# An antibody Fv against a bacterial DUF4864 domain-containing protein

The target was a DUF4864 domain-containing protein from bacteria: MTCTPLPTTTASTGVKCRSAVALFVALGFTAAPVAMPTDAHAAREAHIEAEQKAASVAHHDLVAIQQVIREQMAAFSADDAQAAFKYATPMVQKRFGNADKFFAMVKTGYAPLYRARMVSFHLAKPDRGNEDAIIQSVIIQGPTGLLVNALYRMVRMDGGEWRIAGCVLRQSEEMAL

The starting Fv, with VH and VL each numbered sequentially: VH: QVQLVQSGAEVKKPGSSVKVSCKASGGSIRDIDISWVRQAPGQGLEWMGWINPFFGLENYAQKFQGRVIITADESSNTAYMELNSLKSEDTAVYYCAKFLNPGGGIFKKLEQLALDIWGQGTMVTVSS VL: DIVLTQTPLSLPVSLGDQASISCRSSQSVLDFNGINVLHWYLQKPGQSPKLLIYKASNRASGVPDRFSGSGSGTDFTLKISRVEAEDLGVYFCSQSLSGGSHTFGAGTKLELK

Predicted starting complex, target first:
Amino acid sequence: MTCTPLPTTTASTGVKCRSAVALFVALGFTAAPVAMPTDAHAAREAHIEAEQKAASVAHHDLVAIQQVIREQMAAFSADDAQAAFKYATPMVQKRFGNADKFFAMVKTGYAPLYRARMVSFHLAKPDRGNEDAIIQSVIIQGPTGLLVNALYRMVRMDGGEWRIAGCVLRQSEEMAL
Amino acid sequence: QVQLVQSGAEVKKPGSSVKVSCKASGGSIRDIDISWVRQAPGQGLEWMGWINPFFGLENYAQKFQGRVIITADESSNTAYMELNSLKSEDTAVYYCAKFLNPGGGIFKKLEQLALDIWGQGTMVTVSS
Amino acid sequence: DIVLTQTPLSLPVSLGDQASISCRSSQSVLDFNGINVLHWYLQKPGQSPKLLIYKASNRASGVPDRFSGSGSGTDFTLKISRVEAEDLGVYFCSQSLSGGSHTFGAGTKLELK
């Protein structure tokens, strides 16, 4: 609950934004809280508002997406490879061939996802304007206590359910949380 | 099985731009993360930036921020590196290279990415 | 930025010699899994670089077992047990810890005496 917005990978330099967004464009920390001439200030505020609006994801989709991620992580903790594999898209399933190969890859290469201590959901946005493909940012505390930043690409299937199309992990710069 | 073939050598004047192409075969560019690395004559390797087309992510070395644009086009299966405002010190061989990814581009860890397949290089000469 | 310092910059050898090249990192290159994200490349004259060793000690496909990598944290070594003519060229170490951002060592030229 004390997790704050992530600074995103596309951060601008020299300006700090504490409350806007942990966007990979660094939108959230390049926002201009600084006093500006009236015309420039108004234009900057309008630009920030448009970006935030464009990044919006419907609440019911957020709930569904986050539930899928939680359920897959619970399946990892239960050593239930078939259940975990089921949350992946058909493309991911084809790429790995079977659930056991997929789960082995997770345990050996993505250790923070296996029996994670904590999961904190952060900004979610449509992938390049596609409302059926959402990038969900997640802070994961692995079993050793190490924090990682995960980006999940979530895809809405024809039946309306969300599935995991991919995941990128990187070491969190906020290791001292 | 992935192969990367780059566009041919170019001679450019200072102040102009160059756009080097890197065509992939044996795999979809969408699933291939591409890094661009240059090498000035007689010198070492210098990383310029990378693109992850699947997630729509890109990252540039500080030195090139604002002058380099890296893109990927799924329809032609080609990545591009455009370098603007060329100077004589930009004379170099420019390489594209693919990141090694055990998860096939879908599941990855950015820290563990080595460059396993390299293009043949594109000589760019900047002279008046 | 993480700086990689290679020594020596030039390594004259006779064929059949053992060769050893050092790469020292300005800070640890261990990732969140405790893996050293340090790689080695060979560039032969007139060619593109080729990956030799990834993650400190793993040989890339097709790389002969006379090449071995070792080390941890900040100090890394590439060894060639018996140098062959095809091994001549420039060796680069590289790190990718910062989210795929790469830095390279300055290179070590392995050349005949």

Every structure and every effect on binding described here came from computation, not experiment.

## The heavy- and light-chain contact loops

Step 1, VH E111->H / VL N33->K, was disfavored by the calculation. VH E111 had only grazed target L169, R170 and Q171, while VL N33 had hydrogen-bonded to the backbone of target G109. The variant could not be placed reliably on the target, and neither substitution could be singled out as the cause.

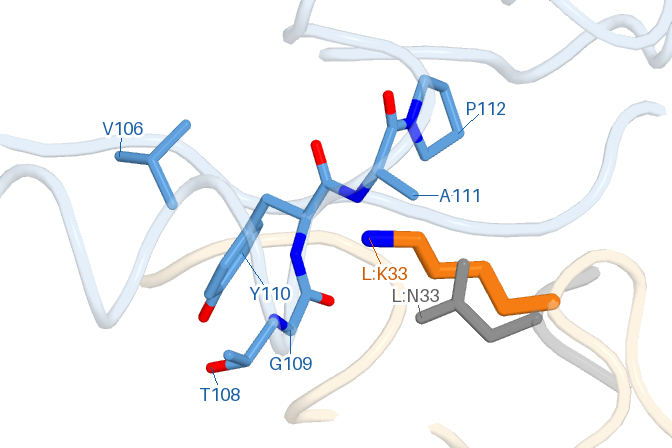
VL N33->K, overlaid on the earlier pose near target G109, Y110 and A111, with the old side chain gray, the new one orange and target residues blue. Only one of the repeated predictions is pictured each time, with dashes for its possible hydrogen bonds; only those that persist from model to model count as bonds in the text.

Step 2, VH F54->W / F55->P, was expected to reduce affinity. In CDR-H2, F54 had rested against target R153 and A165, and F55 had covered target I135, L151, R153 and G166 through V168. No dependable pose emerged. Proline could hardly cover so broad a patch, although the bulkier tryptophan may also have contributed.

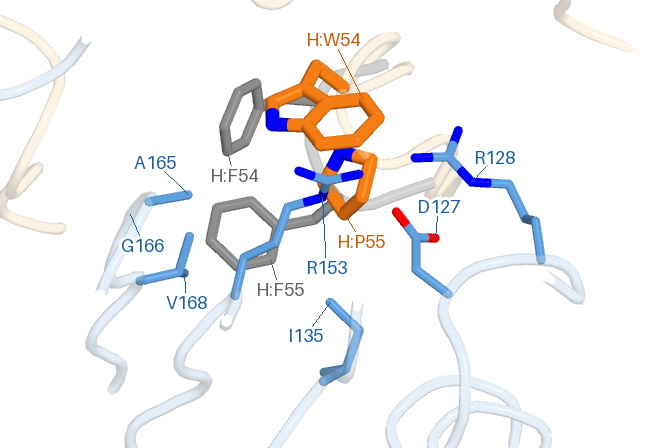
VH F54->W / F55->P, overlaid on the earlier pose beside target R128, I135, R153 and A165.

In step 3, VH L57->Y / I106->L was computed to be unfavorable. L57 had touched target L151. I106, in CDR-H3, had leaned on target V92 and R95 and formed a backbone hydrogen bond with target C167. The variant's placement was too uncertain to show which change mattered.

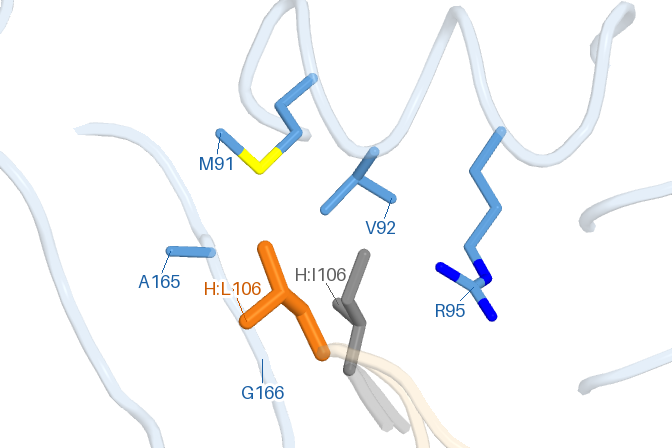
VH I106->L near target M91, V92 and R95.

The calculation also disfavored step 4, VL F32->I. This CDR-L1 ring had spanned target P112, L146, V148 and L169 through Q171. With isoleucine there was no trustworthy pose, suggesting that hydrophobicity alone was insufficient and that the site suited a broad, flat side chain.

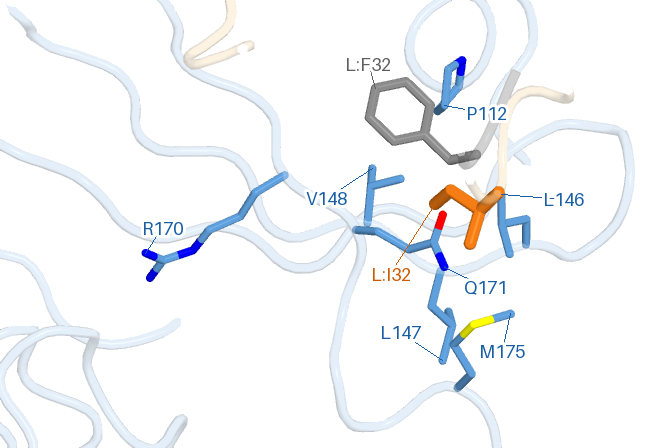
VL F32->I, overlaid on the earlier pose near target P112, L146, V148 and Q171.

Step 5, VH F107->L, was expected to reduce affinity. F107 had nestled among target V92, F96, F102, M105, Y110, G166 and C167, where the helices met a strand. The leucine variant gave no reliable complex, probably because a smaller side chain could not fill this aromatic-rich pocket.

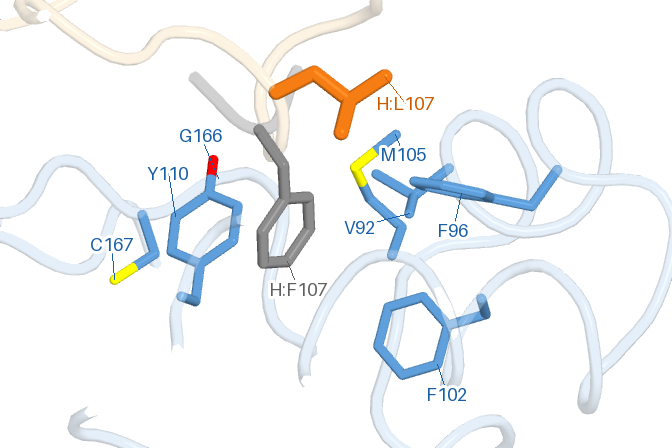
VH F107->L among target V92, F96, F102, M105 and Y110.

## The target strand around V168 and its flanks

Step 6, VH L57->I / L110->I, left predicted affinity essentially unchanged. I57 still met target L151. VH L110 had lain against target V168 and made a backbone hydrogen bond with target L169, whereas I110 only brushed them, and VH F55 lost contact with target I135. The contacts did not explain why these losses cost so little. The starting design remained the parent sequence.

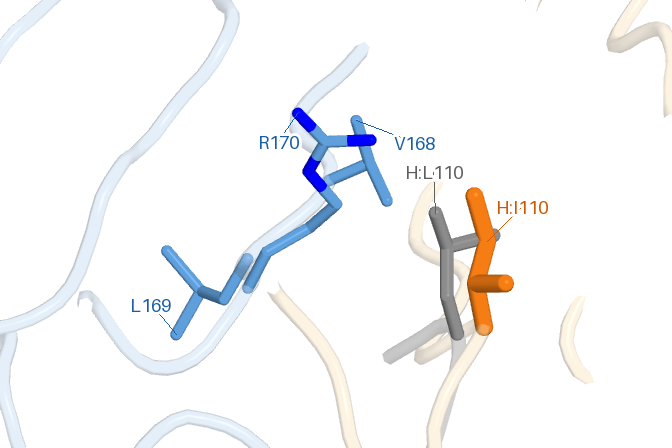
VH L110->I beside target V168, L169 and R170.

Step 7, VH K108->V / K109->V, was strongly favored by the calculation and became the parent sequence. V108 kept all the lysine's contacts: backbone hydrogen bonds with target Y110, C167 and L169, and packing against target V168. At VH position 109, contact shifted from target G109 to target Y110 and L169, and VH L57 now reached target V168.

Why might this have helped? Valine favors an extended backbone, which would suit a loop running alongside a target strand. The pair also removed two positive charges near a surface bearing several arginines. Both explanations were inferences, and neither valine was tested alone.

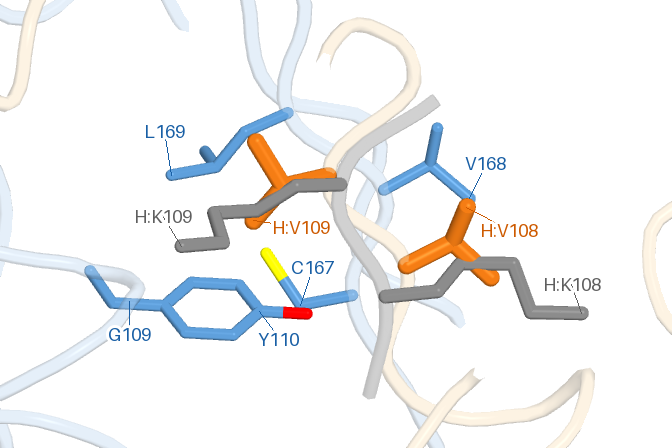
VH K108->V / K109->V alongside target G109, Y110 and C167 through L169.

In step 8, VH F55->P on its own was computed to be highly unfavorable. The ring that had covered target I135, L151, R153 and G166 through V168 was gone, and no credible pose remained. Proline was therefore damaging even without the tryptophan of step 2, whether through lost packing or a distorted loop.

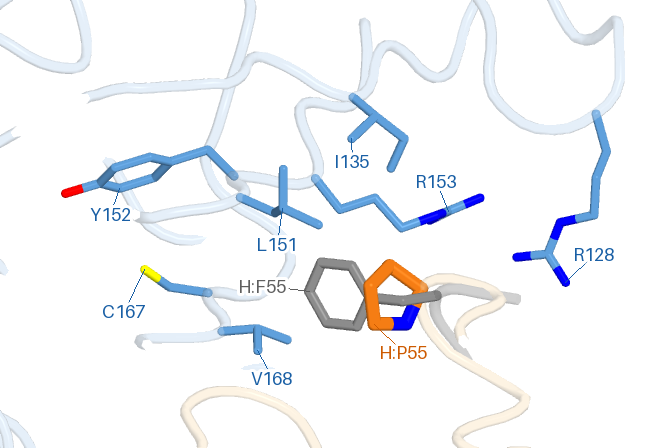
VH F55->P, overlaid on the earlier pose near target I135, L151, R153 and V168.

Step 9, VH F107->G / L110->F, was expected to reduce affinity. Glycine gave up the pocket and barely reached target Y110, C167 and V168. VH F110 held no steady contact, where leucine had met target V168, L169 and R170. The binder shifted, and backbone hydrogen bonds from VH I106 to target C167 and from VH V108 to target Y110 disappeared. The emptied pocket was a plausible cause, in line with step 5, but its share could not be isolated.

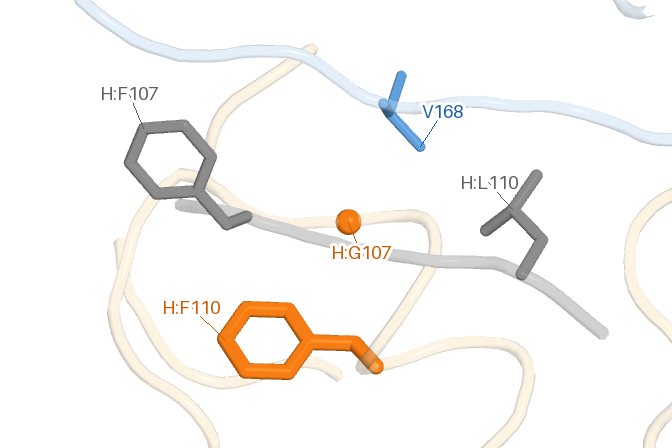
VH F107->G / L110->F near target V168, with the old binder overlaid on the new pose.

The calculation strongly disfavored step 10, VH L110->W / VL F32->L. Tryptophan touched target L169 and R170 but lost the leucine's packing on target V168 and its backbone hydrogen bond. VL L32 retained only target L146 from the ring's wide footprint. The pose moved, and VH E111 parted from target R170. Too much bulk at one position and too little at the other may both have contributed.

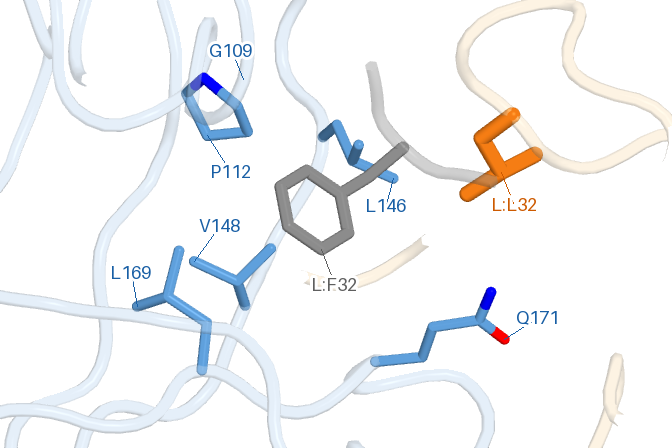
VL F32->L near target P112, L146, V148 and L169.

Step 11, VH F54->V / VL N33->S, was computed to be roughly neutral and was not kept. V54 preserved the backbone hydrogen bond to target R128 but lost the packing against target R153 and A165. VL S33 gave up the hydrogen bond to target G109 and merely skimmed target A111 and P112. Neither original side chain appeared essential.

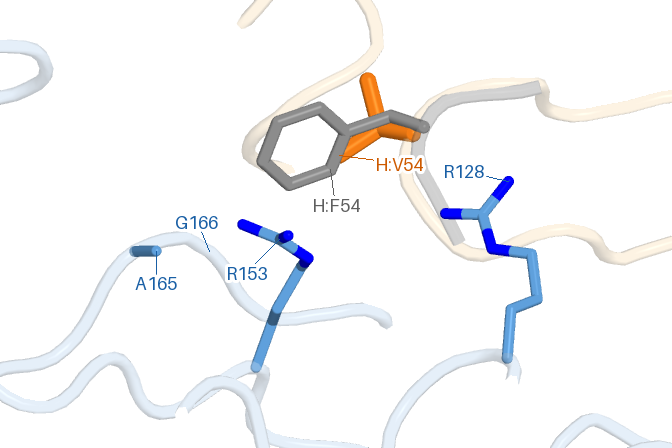
VH F54->V near target R128, R153 and A165.

## The helical face around R95 and F96

Step 12, VH G103->F / Q112->E, was expected to enhance affinity, and both substitutions entered the parent sequence. G103 had scarcely met target R95 and F96. The new ring packed against target F96 and M105, and its backbone hydrogen-bonded to target R95. VH Q112 had grazed target G109, while E112 made no lasting contact.

There were losses too: VH F107 gave up target F102 and its hydrogen bond to target Y110, and VH V109 left target L169. Covering more hydrophobic surface probably outweighed these, though an effect of the added negative charge could not be excluded.

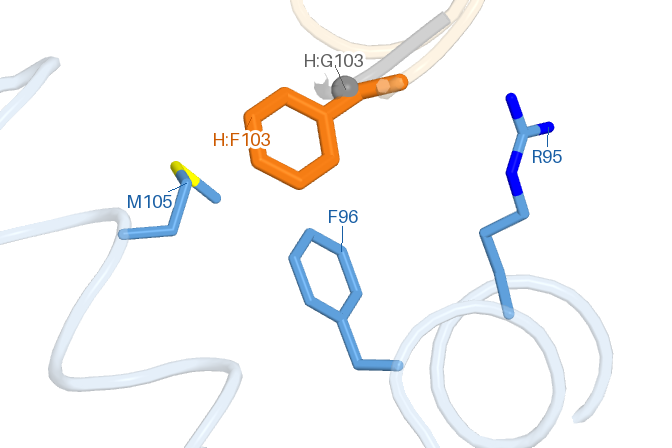
VH G103->F beside target R95, F96 and M105.

## CDR-H2 and the rim of the interface

Step 13, VH L57->M, made no appreciable difference to predicted affinity and was not retained. Methionine rested on target L151 just as leucine had. Together with the isoleucine of step 6, this suggested a position tolerant of medium-sized hydrophobic side chains.

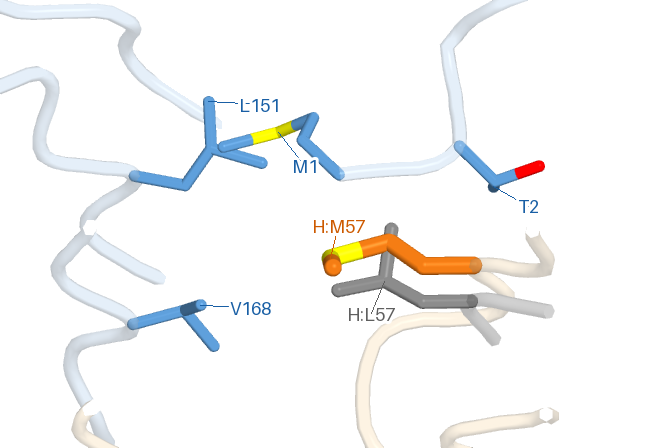
VH L57->M near target M1, T2, L151 and V168.

In step 14, VH N52->L was computed to be favorable and was carried forward. The asparagine had made no stable target contact, whereas leucine packed against target V168. The pose shifted, with VH I106 regaining target R95 and VH F55 losing target L151. A nonpolar partner for the target's valine was the likely benefit, although the repositioning may have played a part.

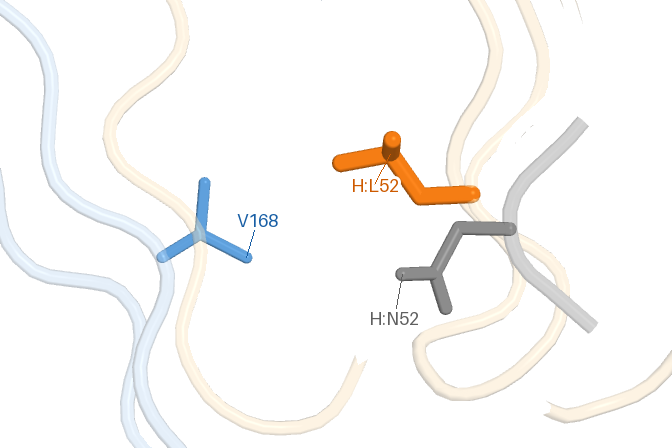
VH N52->L beside target V168.

Step 15, VH D33->A / VL S98->Y, was neither favored nor disfavored by the calculation, so the parent sequence stood. Neither position held a steady target contact before or after. Elsewhere, VH V109 recovered target L169 while VH I106 lost target R95, with no evident net effect.

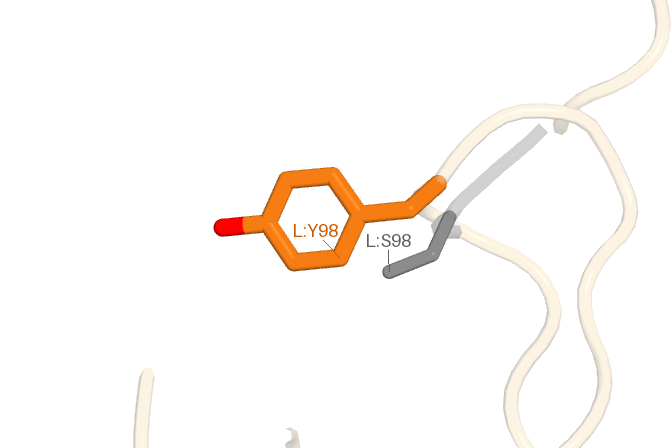
VL S98->Y, with no target residue close enough to be drawn.

## What this surface wanted from a binder

The best design came from step 14. It carried VH N52->L / G103->F / K108->V / K109->V / Q112->E with VL unchanged. Its interface was confidently modelled, and it was expected to bind far better than the starting design.

Its sequence was: VH: QVQLVQSGAEVKKPGSSVKVSCKASGGSIRDIDISWVRQAPGQGLEWMGWILPFFGLENYAQKFQGRVIITADESSNTAYMELNSLKSEDTAVYYCAKFLNPFGGIFVVLEELALDIWGQGTMVTVSS VL: DIVLTQTPLSLPVSLGDQASISCRSSQSVLDFNGINVLHWYLQKPGQSPKLLIYKASNRASGVPDRFSGSGSGTDFTLKISRVEAEDLGVYFCSQSLSGGSHTFGAGTKLELK

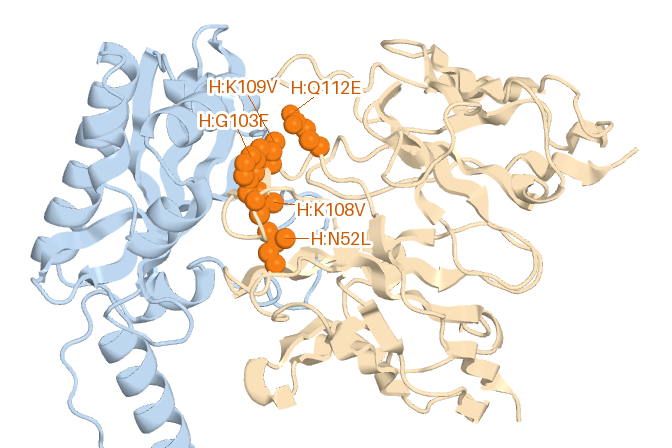
The whole final complex, with the target pale blue, the binder pale orange and the side chains that differed from the start as orange spheres.

The predictions favored a CDR-H3 that paired with target C167 and L169 through the backbone of VH I106, V108 and L110, with valines preferred over lysines at VH 108 and 109 when changed together. Three phenylalanines appeared to carry the surrounding interface: VH F107 in the pocket by target V92, F96 and Y110; VH F55 over target R153 and G166 through V168; and VL F32 across target P112, L146 and V148. The calculations also favored leucine at VH 52 against target V168, and a ring at VH 103 against target F96 and M105, tested only alongside VH E112.

They argued against proline at VH 55 and smaller aliphatic residues at VH 107 or VL 32. Aromatics at VH 110 also looked unpromising, although they were tried only in pairs. Valine at VH 54, isoleucine or methionine at VH 57, and serine at VL 33 appeared tolerated but brought no predicted gain.